A lone tyrosine is the only aromatic residue in the site we are looking at, a stretch of helices and loops otherwise lined with charged residues, aliphatic ones and glycines. It belongs to DarP, the dual-action ribosomal maturation protein from Pseudomonadota, and our binder is a nanobody. The structures and effects on binding that follow are all computed predictions, with no experiment behind them.

Here is the target: MSPGEPVIIAAAMSASRRHTREQPPRDPPPDERPSKSQRKRDAHALQALGAQLTTLRDDVLVRLPIGEALIEAVRMAREIRSHEGRRRQVQLIGKLMRDADGDAIRAALNDEGRDHRADVAVLHAAERWRERILADDRVLANWCAEFPDTRETVEPLVLRARAELAGEGPGRAYRDLFRKLRAALEGAAERSKPQ

And the starting nanobody: QVQLAESGGGLVQAGGSLRLSCAASGRGFRLIIMGWFRQAPGKERDFVAGIELNSKYKYYADSVKGRFTITRDNYKNTLYLQMDSLKPEDTAVYYCKGVFFDPDDDSLLFVWGQGTLVTVSS

The predicted pose of the binder on its target:
Amino acid sequence: MSPGEPVIIAAAMSASRRHTREQPPRDPPPDERPSKSQRKRDAHALQALGAQLTTLRDDVLVRLPIGEALIEAVRMAREIRSHEGRRRQVQLIGKLMRDADGDAIRAALNDEGRDHRADVAVLHAAERWRERILADDRVLANWCAEFPDTRETVEPLVLRARAELAGEGPGRAYRDLFRKLRAALEGAAERSKPQ
Amino acid sequence: QVQLAESGGGLVQAGGSLRLSCAASGRGFRLIIMGWFRQAPGKERDFVAGIELNSKYKYYADSVKGRFTITRDNYKNTLYLQMDSLKPEDTAVYYCKGVFFDPDDDSLLFVWGQGTLVTVSS
Repeated sequence: MSPGEPVIIAAAMSASRRHTREQPPRDPPPDERPSKSQRKRDAHALQALGAQLTTLRDDVLVRLPIGEALIEAVRMAREIRSHEGRRRQVQLIGKLMRDADGDAIRAALNDEGRDHRADVAVLHAAERWRERILADDRVLANWCAEFPDTRETVEPLVLRARAELAGEGPGRAYRDLFRKLRAALEGAAERSKPQ
Repeated sequence: QVQLAESGGGLVQAGGSLRLSCAASGRGFRLIIMGWFRQAPGKERDFVAGIELNSKYKYYADSVKGRFTITRDNYKNTLYLQMDSLKPEDTAVYYCKGVFFDPDDDSLLFVWGQGTLVTVSS
């Protein structure tokens, strides 16, 4: 494993929070029911969360624990060009959010953010490995001992990348070396995830 | 701080010789690759010669092979370019390039000198 850049293990952050839904009693016991002010704040939070969904990339949206009707409503909001039409669509999304599991949606969004940070960390680790390898053949030997299946690709790329650095500067081999190292580090990070 | 300083340029007759020097400094950085480039008026900067400091492998542009020789004095941290059989087409500002490795953050730093003018008259 690369010194100084740990393999990022994405934690399982999708722990489902489930409200036990009580039938709404006329006057629930004071210790067990949310206040009128609490219900208003919860409704506003769900509406805000629904509006947030309209800003997500589609590949993030389709991974959320939401029903098809809500997905299509969010997609429609992206396509509506009129200001008033889009405003009405965001209101529809807010209504659909009342049937959605807001805690599960928030947990999934947190997992996506954690996965993004892990991706950035692997990218930085690959950059640091590339520069260290280019600077020192002993580091190249250490890499090939850790990732022996990459040797046939990485060693020629290192020679070509050094030639690029001696000449016109970073070029195709320099970039391809990064990609190969990143792929190997991503594979190692995936193998380290809990089942 | 990393720096490169070229010297040795000047005016020379066609067929003559010049020796360029490039002094490198950079406490805390490891110099890994050095090279020479040149830029003629109105043209892009062209590669001339380069050297990997660990392997000592050398690179030459086809236009200078057999006429130019790159050498390195590790003790003085100085790169040389011996230019023989000079032609008017070799007239250019010659730049030294250095690639340094910073072990503190595992990064590469690309540094250019200020340039030294070589004029080859017919």

Numbering runs sequentially along each chain, without an antibody scheme. Each variant carries substitutions in the best nanobody so far, the incumbent, and is compared with it.

We begin with K97N and D106R in CDR3, and the variant ranks far worse. No reliable pose emerges. K97 normally hydrogen-bonds to the target backbone at L165 and G167, which a shorter asparagine may not reach. An arginine at 106 would also bring positive charge up against the target's R128 and R132.

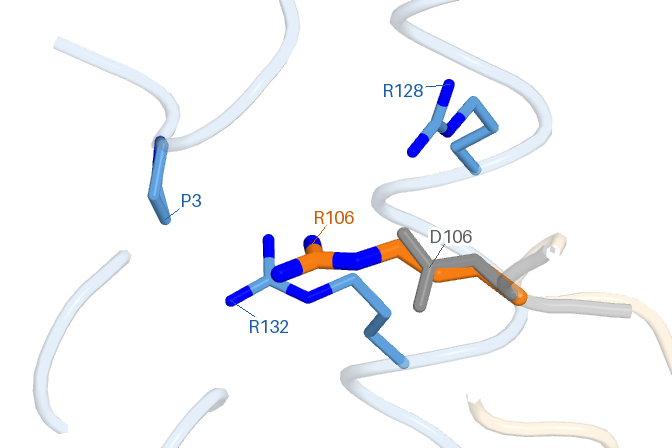
D106R near target P3, R128 and R132, with the old side chain gray, the new one orange and target residues blue. In every panel, a dashed line is a polar contact in that particular model; a bond that most other predictions lack is treated as absent in the text.

With F101N and D106Y, both in CDR3, the modelled interface deteriorates sharply. Again the placement is uncertain. F101 lies across target E131, R132 and A135, and asparagine offers far less nonpolar surface, though the bulky tyrosine could also be responsible.

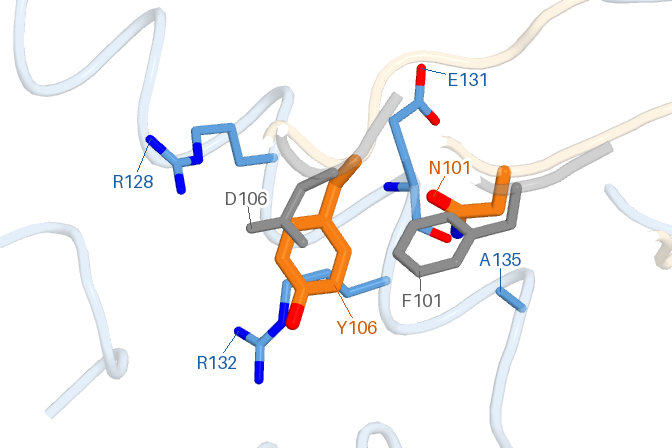
D106Y and F101N with target R128, E131, R132 and A135.

Combining I32V in CDR1 with L108P and F110L in CDR3 proves far inferior by the score. These positions had touched target A135, E131, L165 and P170. Now the nanobody sits elsewhere, around A48, A51 and V90. Proline may distort the loop, but we cannot separate the substitutions.

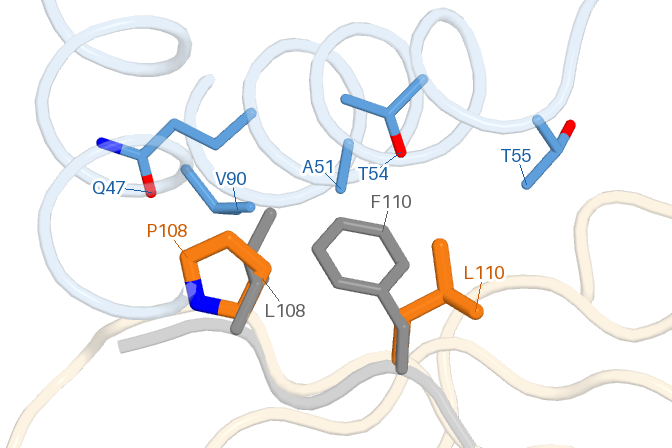
L108P and F110L with target Q47, A51, T54, T55 and V90.

Next come E52D in CDR2 and D106S in CDR3, and the modelled interface improves. The shorter D52 lets go of target R162, while S106 stays against R128 and R132. The binder's L53 now meets A135 and R162, and its Y57 meets L159, although N54 loses a hydrogen bond to the A135 backbone. Perhaps shortening residue 52 lets its hydrophobic neighbours settle in. This becomes the incumbent.

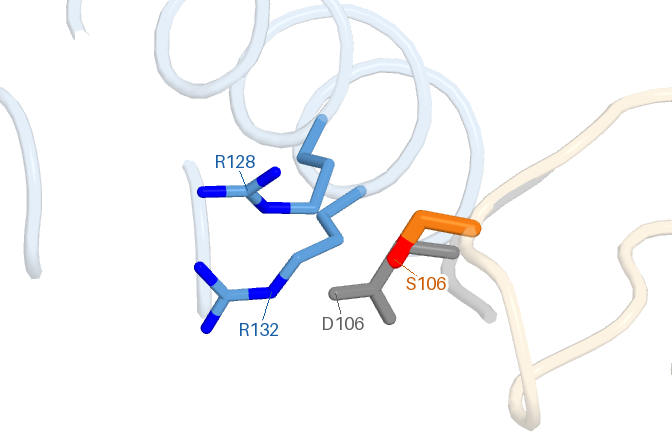
D106S beside target R128 and R132.

Y59M in CDR2, together with F101T and S106H, ranks far worse. The model finds no convincing arrangement. Two rings disappear at once, Y59 from target A163 and A166 and F101 from around A135. Alanines leave a helix surface open to a broad side chain, so either loss could matter.

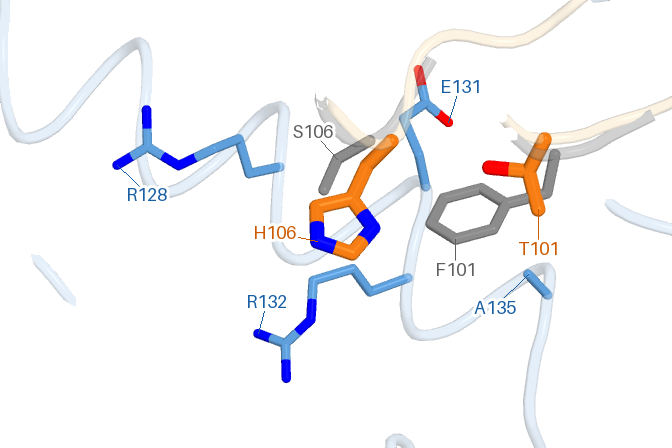
S106H and F101T with target R128, E131, R132 and A135.

Now take Y57F, Y59K and F110E, which are expected to hurt badly. The pose shifts, and F57 moves from target L159 to A163. K59 only grazes A163, while E110 abandons L165 and P170. Salt bridges form from binder D52 to R162 and binder K56 to D137, but apparently cannot repay the lost nonpolar contact.

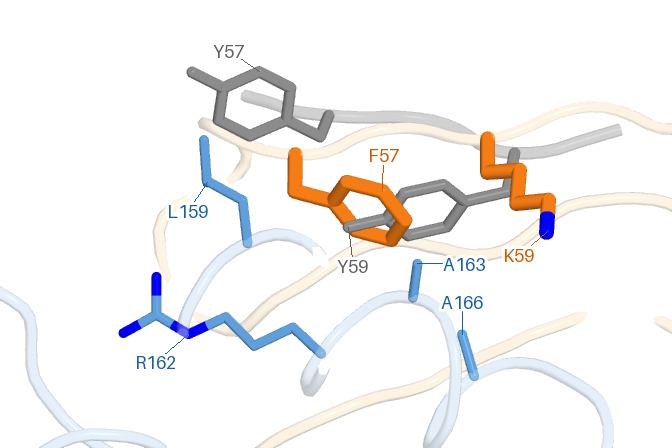
Y59K and Y57F with target L159, R162, A163 and A166.

For I32E, L53Y and F101L, one in each CDR, the result is far inferior by the score. No pose is dependable. All three positions border target A135, where a new negative charge or a larger ring might fit poorly.

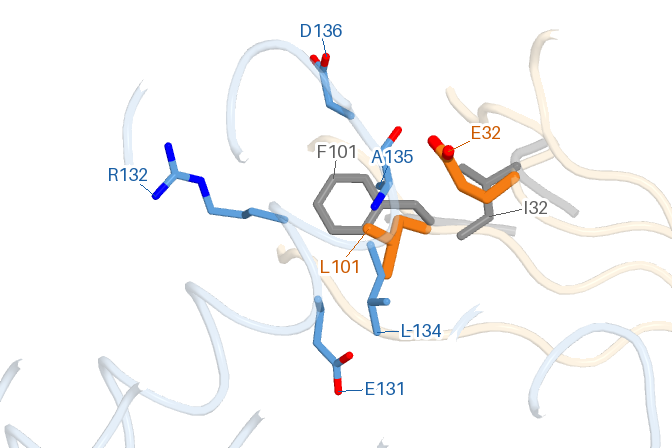
F101L and I32E with target E131, R132, L134, A135 and D136.

The combination I32V, I33V and F101L ranks better. In CDR1, V32 keeps target A135 and adds L134, while V33 retains R162, L165 and A166. L101 preserves the phenylalanine's partners, and the binder's L108 reaches that lone tyrosine, Y174. Slightly smaller hydrophobes may allow a closer fit. I32V and F101L are evidently tolerable, which points to their companions in the earlier setbacks. We carry all three forward in the new incumbent.

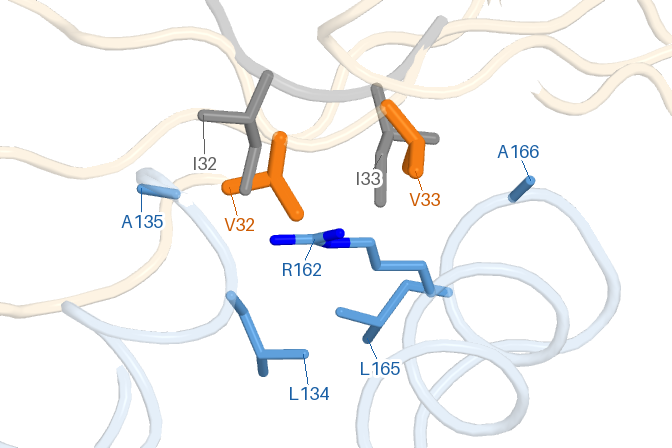
I33V and I32V with target L134, A135, R162, L165 and A166.

Under Y59R and L108M, the modelled interface deteriorates greatly. R59 gains a hydrogen bond to the target's A163 backbone and a salt bridge with E168, but gives up A166. M108 trades Y174 for L134. As the pose shifts, binder V32 and F47 lose nonpolar contacts too, which may outweigh the polar gains.

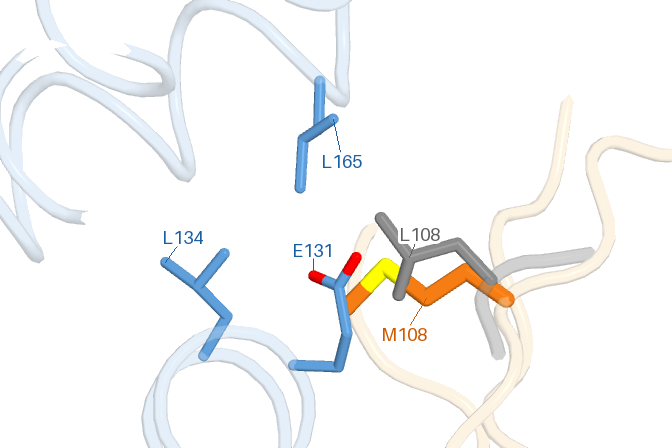
L108M with target E131, L134 and L165.

L31P in CDR1 with S106E ranks about level with the incumbent, which stays. Proline brushes target A135 just as leucine did. E106 forms salt bridges with R128 and R132, as you might expect. But the pose moves, binder L53 leaves A135 and R162, and binder N54 loses its hydrogen bond to D137, so gains and losses may cancel.

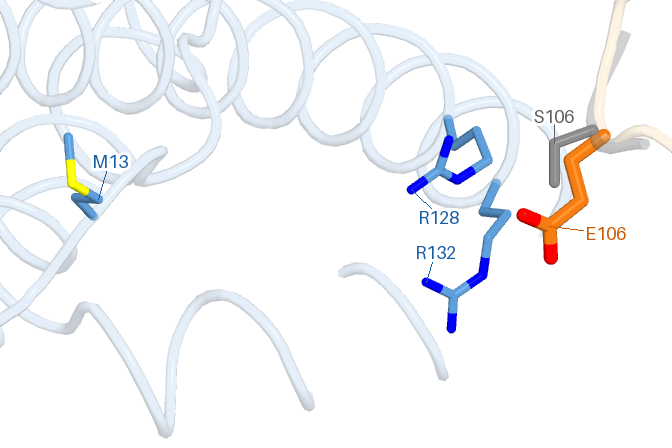
S106E with target M13, R128 and R132.

After S55T in CDR2 and P103L in CDR3, the ranking is essentially unchanged. Neither original residue holds the target steadily. T55 skims D137, L159 and R162, and L103 stays clear. Much the same rearrangement recurs, with binder R30 and D52 engaging as L53 and N54 let go. We keep the incumbent.

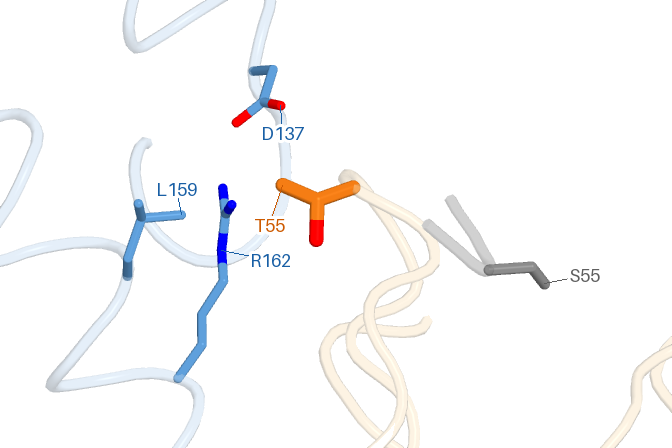
S55T with target D137, L159 and R162.

The CDR3 pair S106Y and L109F is expected to hurt. Y106 adds contact with target R132, but binder L101 loses it, perhaps crowded out. F109 also fails to keep the leucine's contact with I8, near the target's N-terminus.

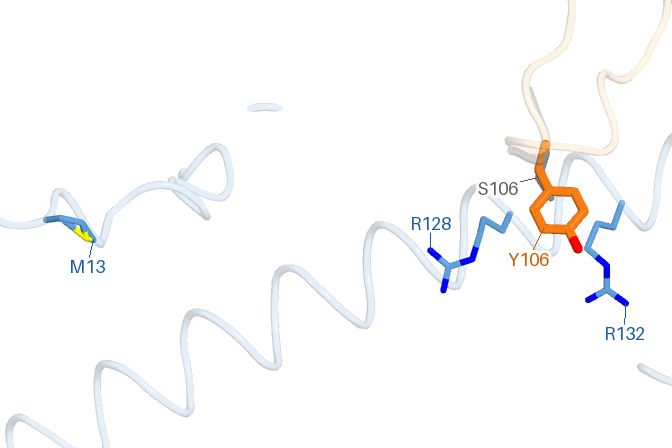
S106Y with target M13, R128 and R132.

Substituting L109K and F110V gives a variant that ranks worse. Lysine leaves target I8, and valine is probably too short to span L165 and P170. Next door, binder L108 gains L134 but slips off L165 and Y174, so the disruption extends along the loop.

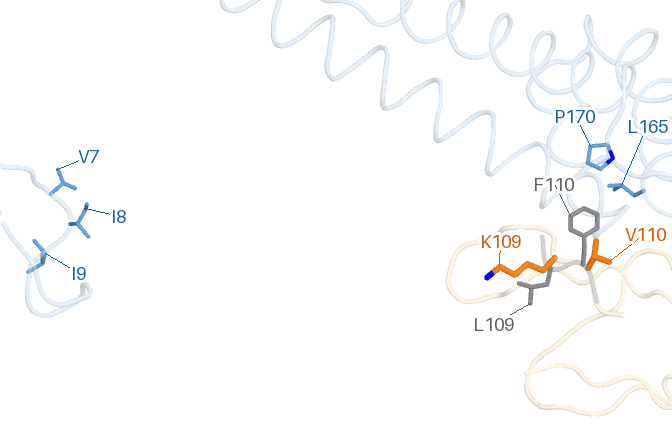
F110V and L109K with target V7, I8, I9, L165 and P170.

N54E in CDR2 with S107F in CDR3 is far inferior by the score. Glutamate loses the hydrogen bond to target D137, and the two acids would be expected to repel. F107 finds W129 and R132, but the pose shifts, pulling binder F47 off A166 and L53 off A135 and R162.

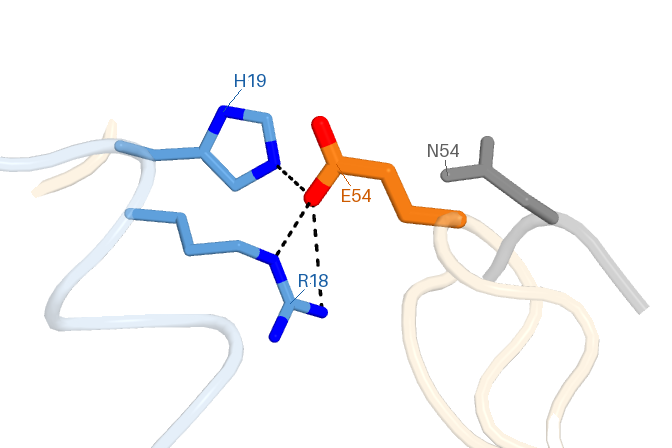
N54E with target R18 and H19.

When we introduce L101R and F110W, the modelled interface deteriorates severely. The nanobody has no trustworthy position. Arginine would put a positive charge beside target R132, and tryptophan may be too large against L165 and P170, though both explanations are inferences.

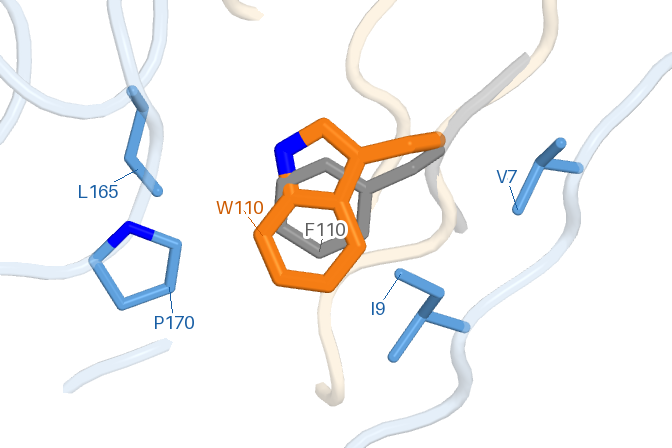
F110W with target V7, I9, L165 and P170.

The best design overall therefore carries I32V, I33V, E52D, F101L and D106S. It ranks far above the start, and its interface is predicted with confidence.

Its sequence is: QVQLAESGGGLVQAGGSLRLSCAASGRGFRLVVMGWFRQAPGKERDFVAGIDLNSKYKYYADSVKGRFTITRDNYKNTLYLQMDSLKPEDTAVYYCKGVFLDPDDSSLLFVWGQGTLVTVSS

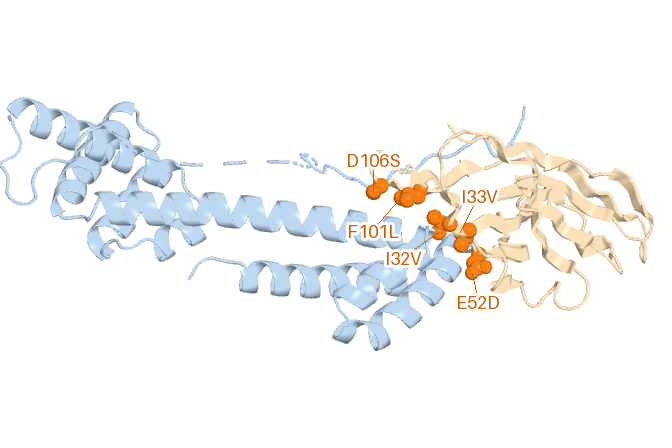
The final complex, with the target pale blue, the binder pale orange and side chains that differ from the start as orange spheres.

So what does DarP want? The predictions favor compact hydrophobes at binder positions 32, 33, 53 and 101, covering the helical surface around target A135, R162 and L165. They favor keeping Y57 against L159, Y59 over the alanines, and framework F37 and F47 by G167. In CDR3, L108 reaches Y174, L109 meets I8, and F110 covers L165 and P170. The polar contacts to preserve run from binder K97 to the target backbone, N54 to D137 and R30 to D136, while short side chains suit 52 and 106.

Because substitutions always come in groups, these assignments remain tentative. Still, the predictions argue against charge at 32, 59, 101, 109 or 110, an acid at 54, and bulky rings at 106. Above all, they discourage trading a well-seated hydrophobic contact for a salt bridge.